The target was the MATH domain of the probable inactive serine/threonine-protein kinase fnkC from Dictyostelium discoideum.

Target sequence: NQAFSYSVPMMSKKSEPFISPIFMSCGRKWIIKIYPMGQPSSNYMSVFLEYRDEGEENVHFSLELISQLYPEQSIKYWVQYRFNSKSNSFGYPKFIGVSTLMDPDMGFLVNDTIILNVSI

Starting antibody Fv, numbered sequentially along each chain: VH: EVQLVQSGAEVKKPGSSVKVSCKASGGRMILYAISWVRQAPGQGLEWMGVINLLQDETNYAQKFQGRVTITADESTSTAYMELSSLRSEDTAVYYCARRGLNRSSSASWGQGTLVTVSS VL: NFMLTQPHSVSESPGKTVTISCTRSSGDIRIGFVQWYQQRPGSAPTTVIYENNKRPSGVPDRFSGSIDSSSNSASLTISGLKTEDEADYYCQSYGSNWNYQVFGGGTKLTVL

Backbone model:
């Protein structure tokens, strides 16, 4: 049960998704994809876990958006999914609304950066 | 420490609708999921549905699909459950329950709203 | 999707220990997390256990929860029974991705 933390620039000049390096968990290869403007494009940030290995893996994973200023306001989603080469991506197209993500009273965005934790 | 205050008891006729409110104190509503659960006289708890404002998603138990509508007004910290086409078997106490989307959060329950359906 | 089965009633004497079971019909009990609610007559339910074994603030430590994956069940254990513990108790768990909930049928605890 390993946790991975990613700092994601939000208002930088990136128009593309954040794509993590390949990481190992449960003996398998994974990446995380974060779309600050949604996939498909929307008023929501999208977050997906992608399986980068052969075979099939049925996992529980969590996606946690850290409130950097108010830790008690951090948001955690728990997901169970069966990944394989044909169904290699799963997550939340509507993880959080961009207006909420940017709300200074929520404390998610600090210095143009959000923090997302992944645990498998 | 969180209080959920529901609207008062209602008496309704078969075929009509009822809308029950649930006002939450404490915390930003966007950070919580609000469920509605009912309990017919002498019966157990029955889940009706949930609203998640963070994801703008609503899910209903299959039994109530098409008759129940759950909404929320973030500005007033109030959730609503509307049940249409009422029948006598819809007589029950209707509860709202709130669970945090943050870590280590237990559910808080409203006091319940008795809805009586009779002719 | 799945059912949660509880005994209809249990009884035990003050000062003793009672365990209320909650068996999940399909899917792994570990996936959905289990909550336990206490409901006294005429009152709204209150949470006594959440996320399998955690107690909300104000709930005495004589209430405990556990999971047994071999029997695909959860248990609420109440030690040092008091007459005030007489209530209905419900287990509840989530379906996949927390999009729906299931309640057990409830257990009436009598303290004799």
């Amino acid at each position: 049960n390993q946790a991975f933390s990613y700092s994601v620039p939000m208002m930088s000049k990136k128009s593309e998704p954040f794509i993590s390096p390949i990481f190992m968990s449960c003996g398998r290869k994974w990446i995380i994809k974060i779309y600050p403007m949604g996939q498909p494009s929307s008023n929501y940030m999208s977050v997906f876990l992608e399986y980068r290995d052969e075979g099939e893996e049925n996992v529980h994973f969590s996606l946690e958006l850290i409130s950097q200023l108010y830790p008690e306001q951090s948001i955690k989603y728990w997901v169970q999914y069966r990944f394989n080469s044909k169904s290699n991506s799963f997550g939340y197209p509507k993880f959080i609304g961009v207006s909420t993500l940017m709300d200074p009273d929520m404390g998610f965005l600090v210095n143009d950066t959000i923090i997302l934790n992944v645990s498998i | 420490e969180v209080q959920l205050v529901q609207s008062g008891a209602e008496v309704k006729k078969p075929g009509s609708s009822v809308k029950v409110s649930c006002k939450a104190s404490g915390g930003r509503m966007i950070l919580y999921a609000i469920s509605w659960v009912r309990q017919a006289p002498g019966q157990g708890l029955e889940w009706m549905g949930v609203i998640n404002l963070l994801q703008d998603e609503t899910n209903y138990a299959q039994k109530f699909q098409g008759r129940v509508t759950i909404t929320a007004d973030e500005s007033t910290s109030t959730a609503y459950m509307e049940l249409s086409s009422l029948r006598s078997e819809d007589t029950a106490v209707y509860y709202c329950a709130r669970r945090g989307l943050n870590r280590s959060s237990s559910a808080s329950w409203g006091q319940g709203t008795l809805v009586t359906v009779s002719s | 999707n799945f059912m949660l089965t509880q005994p209809h009633s249990v009884s035990e004497s003050p000062g003793k220990t009672v365990t209320i079971s909650c068996t999940r019909s399909s899917g792994d009990i570990r996936i959905g997390f289990v909550q336990w609610y206490q409901q006294r007559p005429g009152s709204a339910p209150t949470t006594v256990i959440y996320e399998n074994n955690k107690r909300p603030s104000g709930v005495p430590d004589r209430f405990s929860g556990s999971i047994d994956s071999s029997s695909n069940s959860a248990s609420l254990t109440i030690s040092g029974l008091k007459t005030e513990d007489e209530a209905d108790y419900y287990c509840q768990s989530y379906g996949s991705n927390w999009n729906y909930q299931v309640f057990g049928g409830g257990t009436k605890l009598t303290v004799l």

All structures and outcomes here were predicted by computation, and none was measured in a laboratory.

The first step, VH N102S in CDR-H3, left predicted binding essentially unchanged. The asparagine had hydrogen-bonded to the backbone of target Glu72, whereas the shorter serine only grazed target Glu72, Ser74 and Lys76. Nearby, VH Arg103 traded a salt bridge with target Glu64 for packing against target Trp78. The hydrogen bond therefore seemed replaceable. The starting design remained the reference, the best design so far, on which the next step was built.

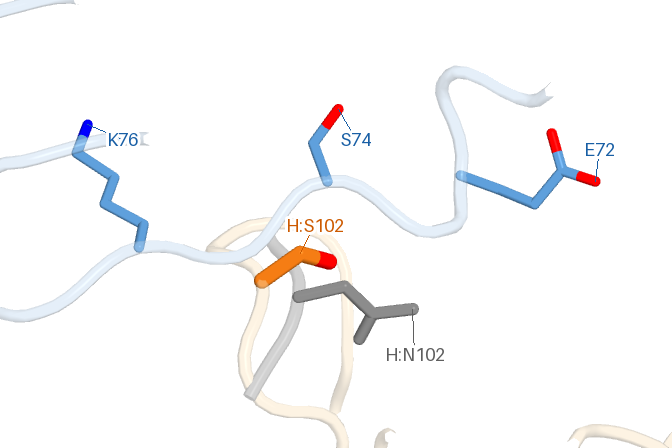
VH N102S beside target Glu72, Ser74 and Lys76, with the old side chain in gray, the new one in orange and target residues in blue. Dashes in these pictures mark polar contacts in a single prediction; the discussion ignores those that don't recur across predictions.

VL W98D, in CDR-L3, gave a predicted gain and became the reference. The tryptophan had rested against target Trp78, and the aspartate kept that contact while adding a hydrogen bond to it. In CDR-H2, VH Asn52 gained a hydrogen bond to target Tyr77, while VH Asp56 and Glu57 engaged target Lys94, although VH Arg103 lost its salt bridge. A smaller, polar residue may have let both chains settle more favorably.

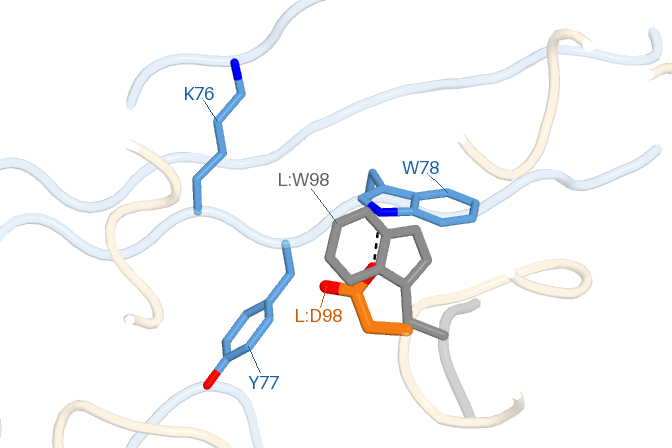
VL W98D with target Lys76, Tyr77 and Trp78.

With VH L54A+D56G+G100R and VL N99E, predicted binding improved, and all four substitutions were carried forward. VH Leu54 had lain against target Ile75, Tyr77 and Ile96; alanine instead made a main-chain hydrogen bond with target Gly97. VH Gly56 gave up the aspartate's contact with target Tyr44 but kept the backbone bond to target Lys94. VH Arg100 reached the backbone of target Glu72, where glycine had made no lasting contact, and VL position 99 stayed uninvolved. Smaller side chains may have let CDR-H2 approach more closely, though no substitution could be credited individually.

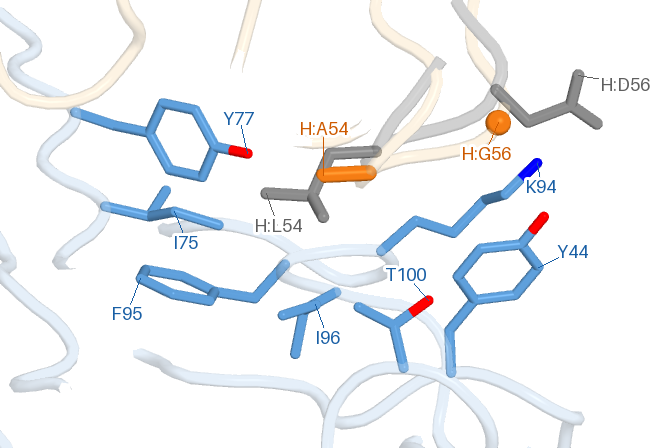
VH L54A+D56G among target Tyr44, Ile75, Tyr77, Lys94 and Ile96.

The CDR-L1 pair VL I31L+F33L was expected to hurt and was dropped. VL Leu31 reproduced the isoleucine's contacts with target His60 and Gln80. VL Phe33, however, had spanned target His60 and Trp78, and leucine reached only Trp78. Losing the broad aromatic ring was the likelier cause, although neither substitution was tried alone.

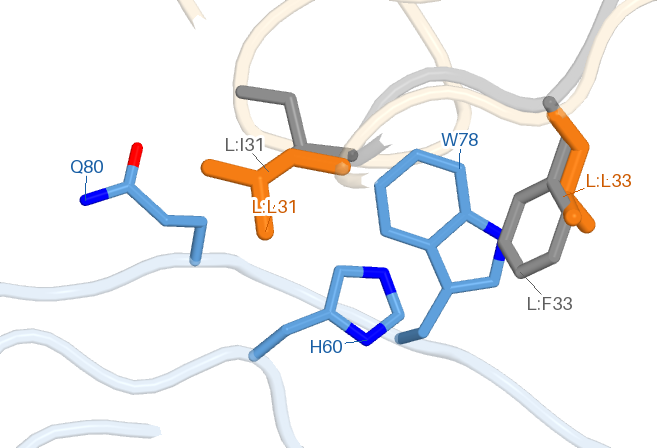
VL I31L+F33L facing target His60, Trp78 and Gln80.

VH A54V+Q55D with VL G32Q+S96H produced a large predicted loss and was discarded. In the reference, VH Ala54 and VL Ser96 made backbone bonds with target Gly97 and Gln80 respectively, VH Gln55 lay against target Tyr77 and Lys94, and VL Gly32 skimmed target Trp78. The variant could not be placed reliably on the target, so its contacts were unknown. Crowding where the backbones met was one possible explanation.

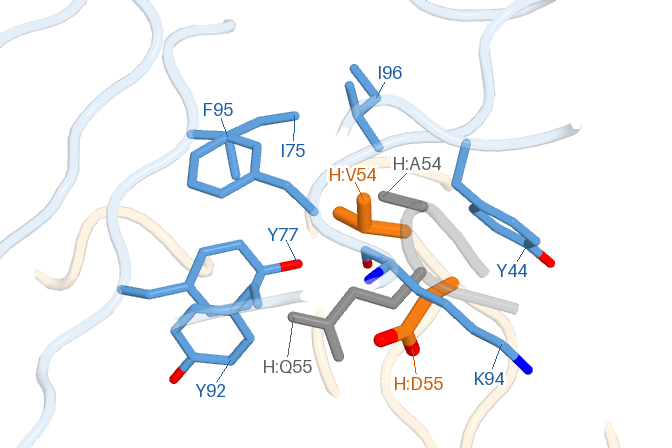
VH A54V+Q55D with target residues including Ile75, Tyr77, Tyr92 and Lys94.

Predicted binding was sharply reduced by VH Q55V+G56L+R100V+N102S, so the reference stood. VH Val55 touched target Tyr44 in place of Tyr77, VH Leu56 lost the backbone bond to target Lys94, and neighboring VH Ala54 lost its bond to target Gly97. VH Val100 could not reproduce the arginine's hydrogen bond to target Glu72, although VH Ser102 bonded to target Glu72 and Ser74. New salt bridges elsewhere apparently did not make up for the loosened backbone contacts.

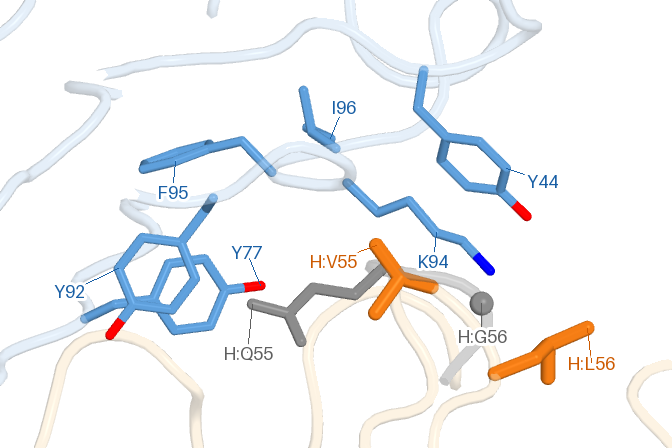
VH Q55V+G56L near target Tyr44, Tyr77, Tyr92 and Lys94.

VH S104D made no appreciable difference to predicted binding and was not kept. Neither serine nor aspartate at this CDR-H3 position held a stable contact with the target. VL Asn97 and Asp98 lost their packing against target Val79 and Trp78 respectively, at no evident cost.

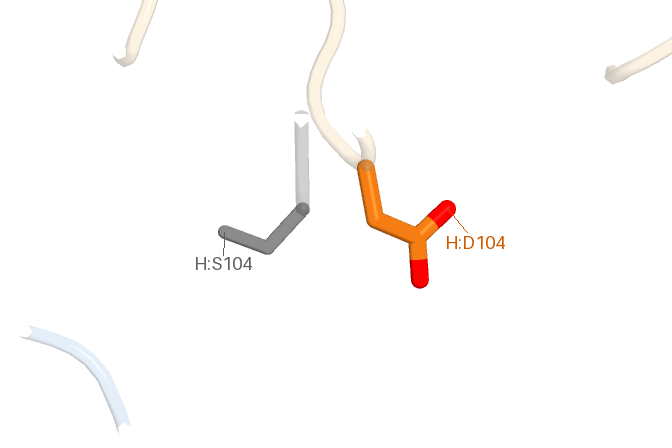
VH S104D, with no target residue near enough to draw.

After VH R103K, also in CDR-H3, predicted binding was about the same, and the arginine stayed. It had only brushed target Trp78, whereas lysine settled against target Lys76 and Trp78. Both side chains are long and positively charged, and the extra packing seemed to add little.

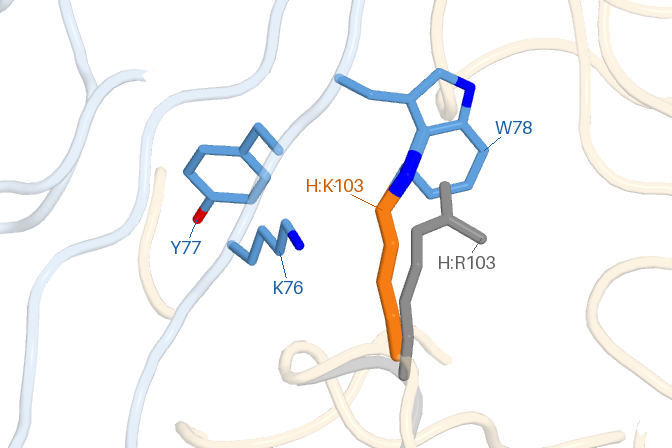
VH R103K alongside target Lys76, Tyr77 and Trp78.

The CDR-L1 substitution VL D28S was predicted to be neutral and was set aside. Neither residue engaged the target, which may be why removing the charge mattered little. Packing shifted elsewhere without net benefit: VH Gln55 picked up target Tyr92, for example, while VH Leu31 let go of target Met106.

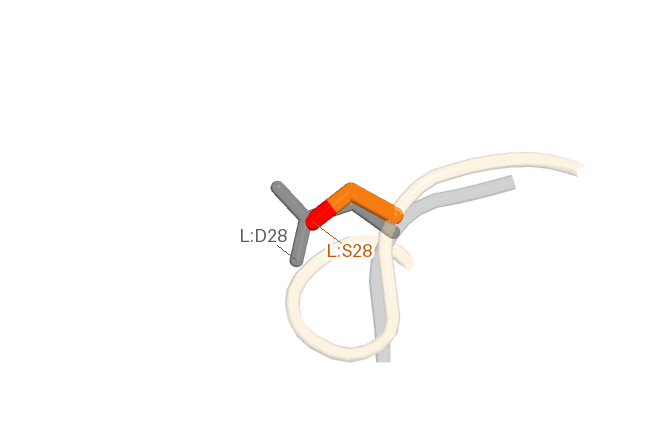
VL D28S, with no target residue within drawing distance.

VH Q55W, in CDR-H2, was expected to hurt badly and was rejected. The glutamine had fitted against target Tyr77 and Lys94, but with tryptophan no dependable binding arrangement emerged. Because this substitution came alone, it showed that the position itself was sensitive. The rigid indole was probably too large. The earlier losses involving the shorter aspartate and valine were consistent with a need for glutamine's particular reach and neutral polarity, though other substitutions accompanied them.

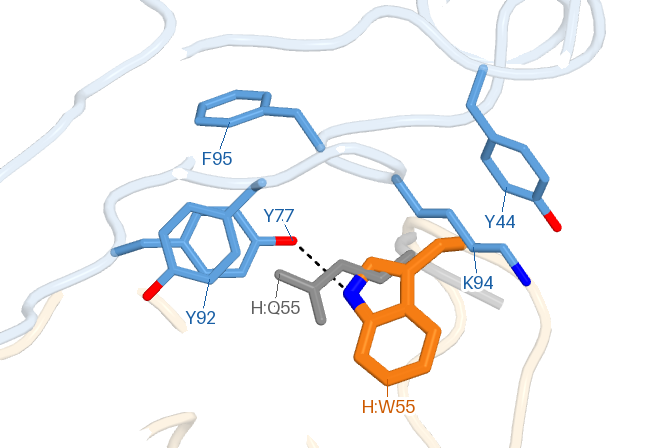
VH Q55W with target Tyr44, Tyr77, Tyr92, Lys94 and Phe95.

A predicted gain came from VH M29L+A107D with VL R30G+S96N, which became the reference. In CDR-L3, VL Asn96 kept the main-chain hydrogen bond that serine had made with target Gln80. The other positions, in CDR-H1, CDR-H3 and CDR-L1, had no persistent target contact before or after. The contacts did not explain this gain.

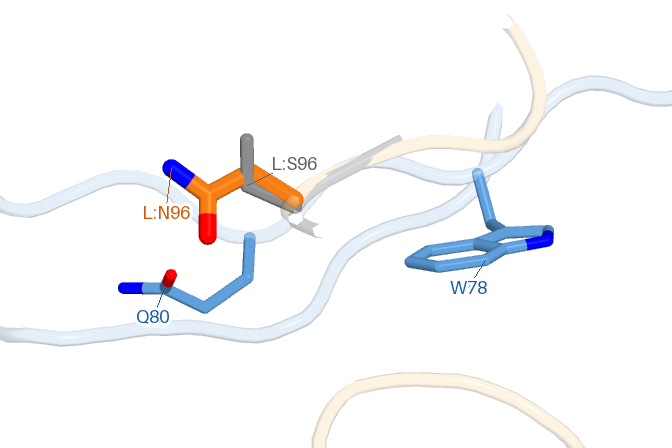
VL S96N next to target Trp78 and Gln80.

VH G56I+R100K with VL Y94F+D98F greatly reduced predicted binding and was not adopted. VH Ile56 lost the backbone bond to target Lys94, and the bonds from VH Asn52 to target Tyr77 and from VH Ala54 to target Gly97 also disappeared. VH Lys100 formed a salt bridge with target Glu72 in place of the bond to its backbone. VL Phe94 lost the tyrosine's contact with target Trp78, while VL Phe98 still lay against that residue. As with leucine earlier, a bulky hydrophobic residue at VH position 56 may have pried CDR-H2 away, though both steps also replaced VH Arg100.

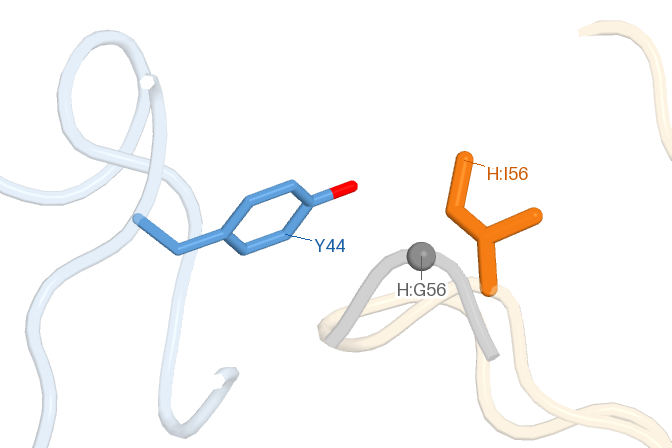
VH G56I beside target Tyr44.

VL G32F, in CDR-L1, brought a predicted loss, leaving the reference in place. The glycine had lightly touched target Trp78, and the new ring only grazed target Gln80. Meanwhile VL Tyr94 and VH Arg103 came away from target Trp78, the arginine also leaving target Lys76. In this setting the ring seemed to disturb its neighbors without finding a seat, and new contacts from VH Arg28 to target Asp105 and Met106 did not compensate.

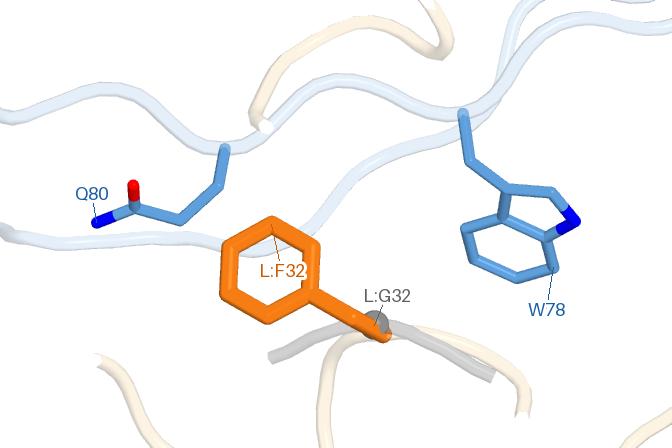
VL G32F with target Trp78 and Gln80.

For VH N102Y with VL F33M, the result was a large predicted loss, and neither was kept. VH Tyr102 hydrogen-bonded to target Glu72, but no longer to its backbone. VL Met33 still touched target Trp78, while VL Ile31 lost its backbone bond to target His60 and VH Arg103 left target Lys76. Serine had been tolerated on its own at VH position 102, so tyrosine's bulk was one suspect. The other was the missing ring at VL position 33, echoing the earlier leucine variant.

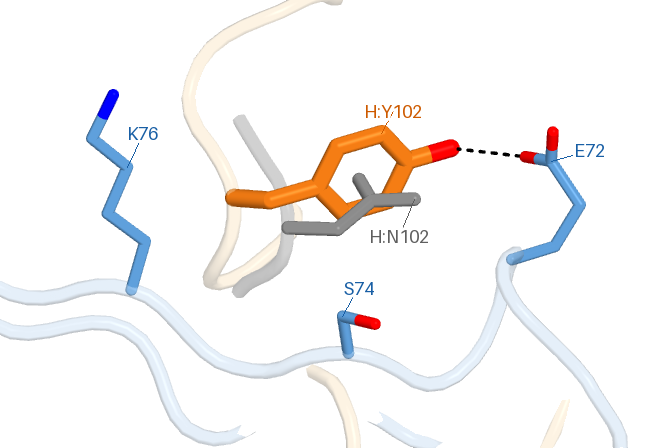
VH N102Y near target Glu72, Ser74 and Lys76.

VH S105G with VL G32F was expected to help slightly and became the reference. This time VL Phe32 rested against target Trp78, and VL Asp98 gained a main-chain bond with the same residue. VH Arg103 moved from target Lys76 and Trp78 to a salt bridge with target Glu72, and VL Ile31 exchanged its bond to target His60 for packing. VH position 105 had no lasting target contact as either residue, yet it was the only difference from VL G32F alone. Glycine may have given CDR-H3 the flexibility to accommodate the ring.

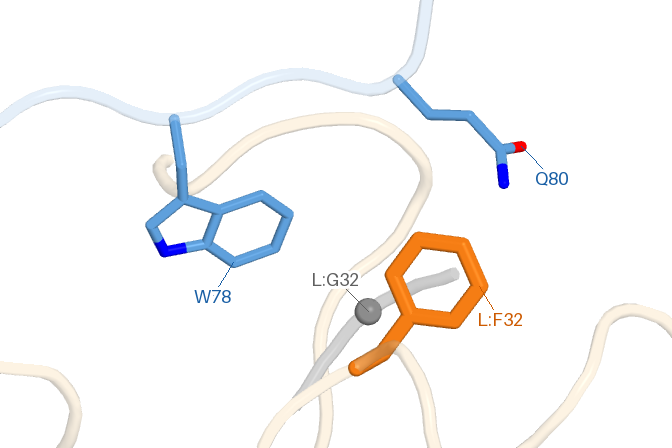
VL G32F shown against target Trp78 and Gln80.

That design was the best overall, with predicted binding far better than at the start. It carried VH M29L+L54A+D56G+G100R+S105G+A107D and VL R30G+G32F+S96N+W98D+N99E.

Final sequence: VH: EVQLVQSGAEVKKPGSSVKVSCKASGGRLILYAISWVRQAPGQGLEWMGVINLAQGETNYAQKFQGRVTITADESTSTAYMELSSLRSEDTAVYYCARRRLNRSGSDSWGQGTLVTVSS VL: NFMLTQPHSVSESPGKTVTISCTRSSGDIGIFFVQWYQQRPGSAPTTVIYENNKRPSGVPDRFSGSIDSSSNSASLTISGLKTEDEADYYCQSYGNNDEYQVFGGGTKLTVL

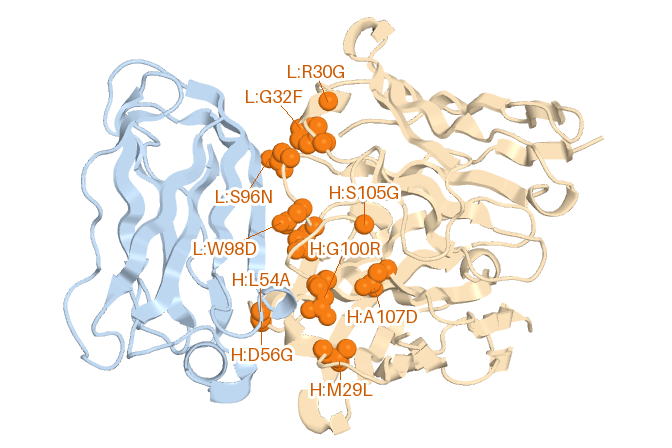
The whole final complex, with the target in pale blue, the binder in pale orange and side chains that differ from the start as orange spheres.

The predictions favored a binder that met this target's exposed backbone. In CDR-H2, that meant small residues at VH positions 54 and 56 for bonds with target Gly97 and Lys94, and glutamine at VH position 55 against target Tyr77, supported by polar VH Asn52 and acidic VH Glu57. In CDR-H3, VH Arg100 and a compact polar residue at VH position 102 suited the backbone around target Glu72, while VH Leu101 covered target Ile75 and paired with the backbone of target Lys76. In CDR-H1, VH Arg28 met target Asp103 and Asp105, and hydrophobic VH Ile30 and Leu31 covered target Met106, though these three and VH Leu101 were never varied.

On the VL side, the favored arrangement surrounded target Trp78 with VL Tyr94, aspartate rather than tryptophan at VL position 98, and VL Phe32 only when accompanied by VH Gly105. VL Ile31 and Asn96 held target His60 and Gln80. The clearest thing to avoid was tryptophan at VH position 55. Less certainly, because the evidence came from combined substitutions, the predictions also disfavored bulky hydrophobic residues at VH position 56, tyrosine at VH position 102, and replacing VH Arg100 or VL Phe33.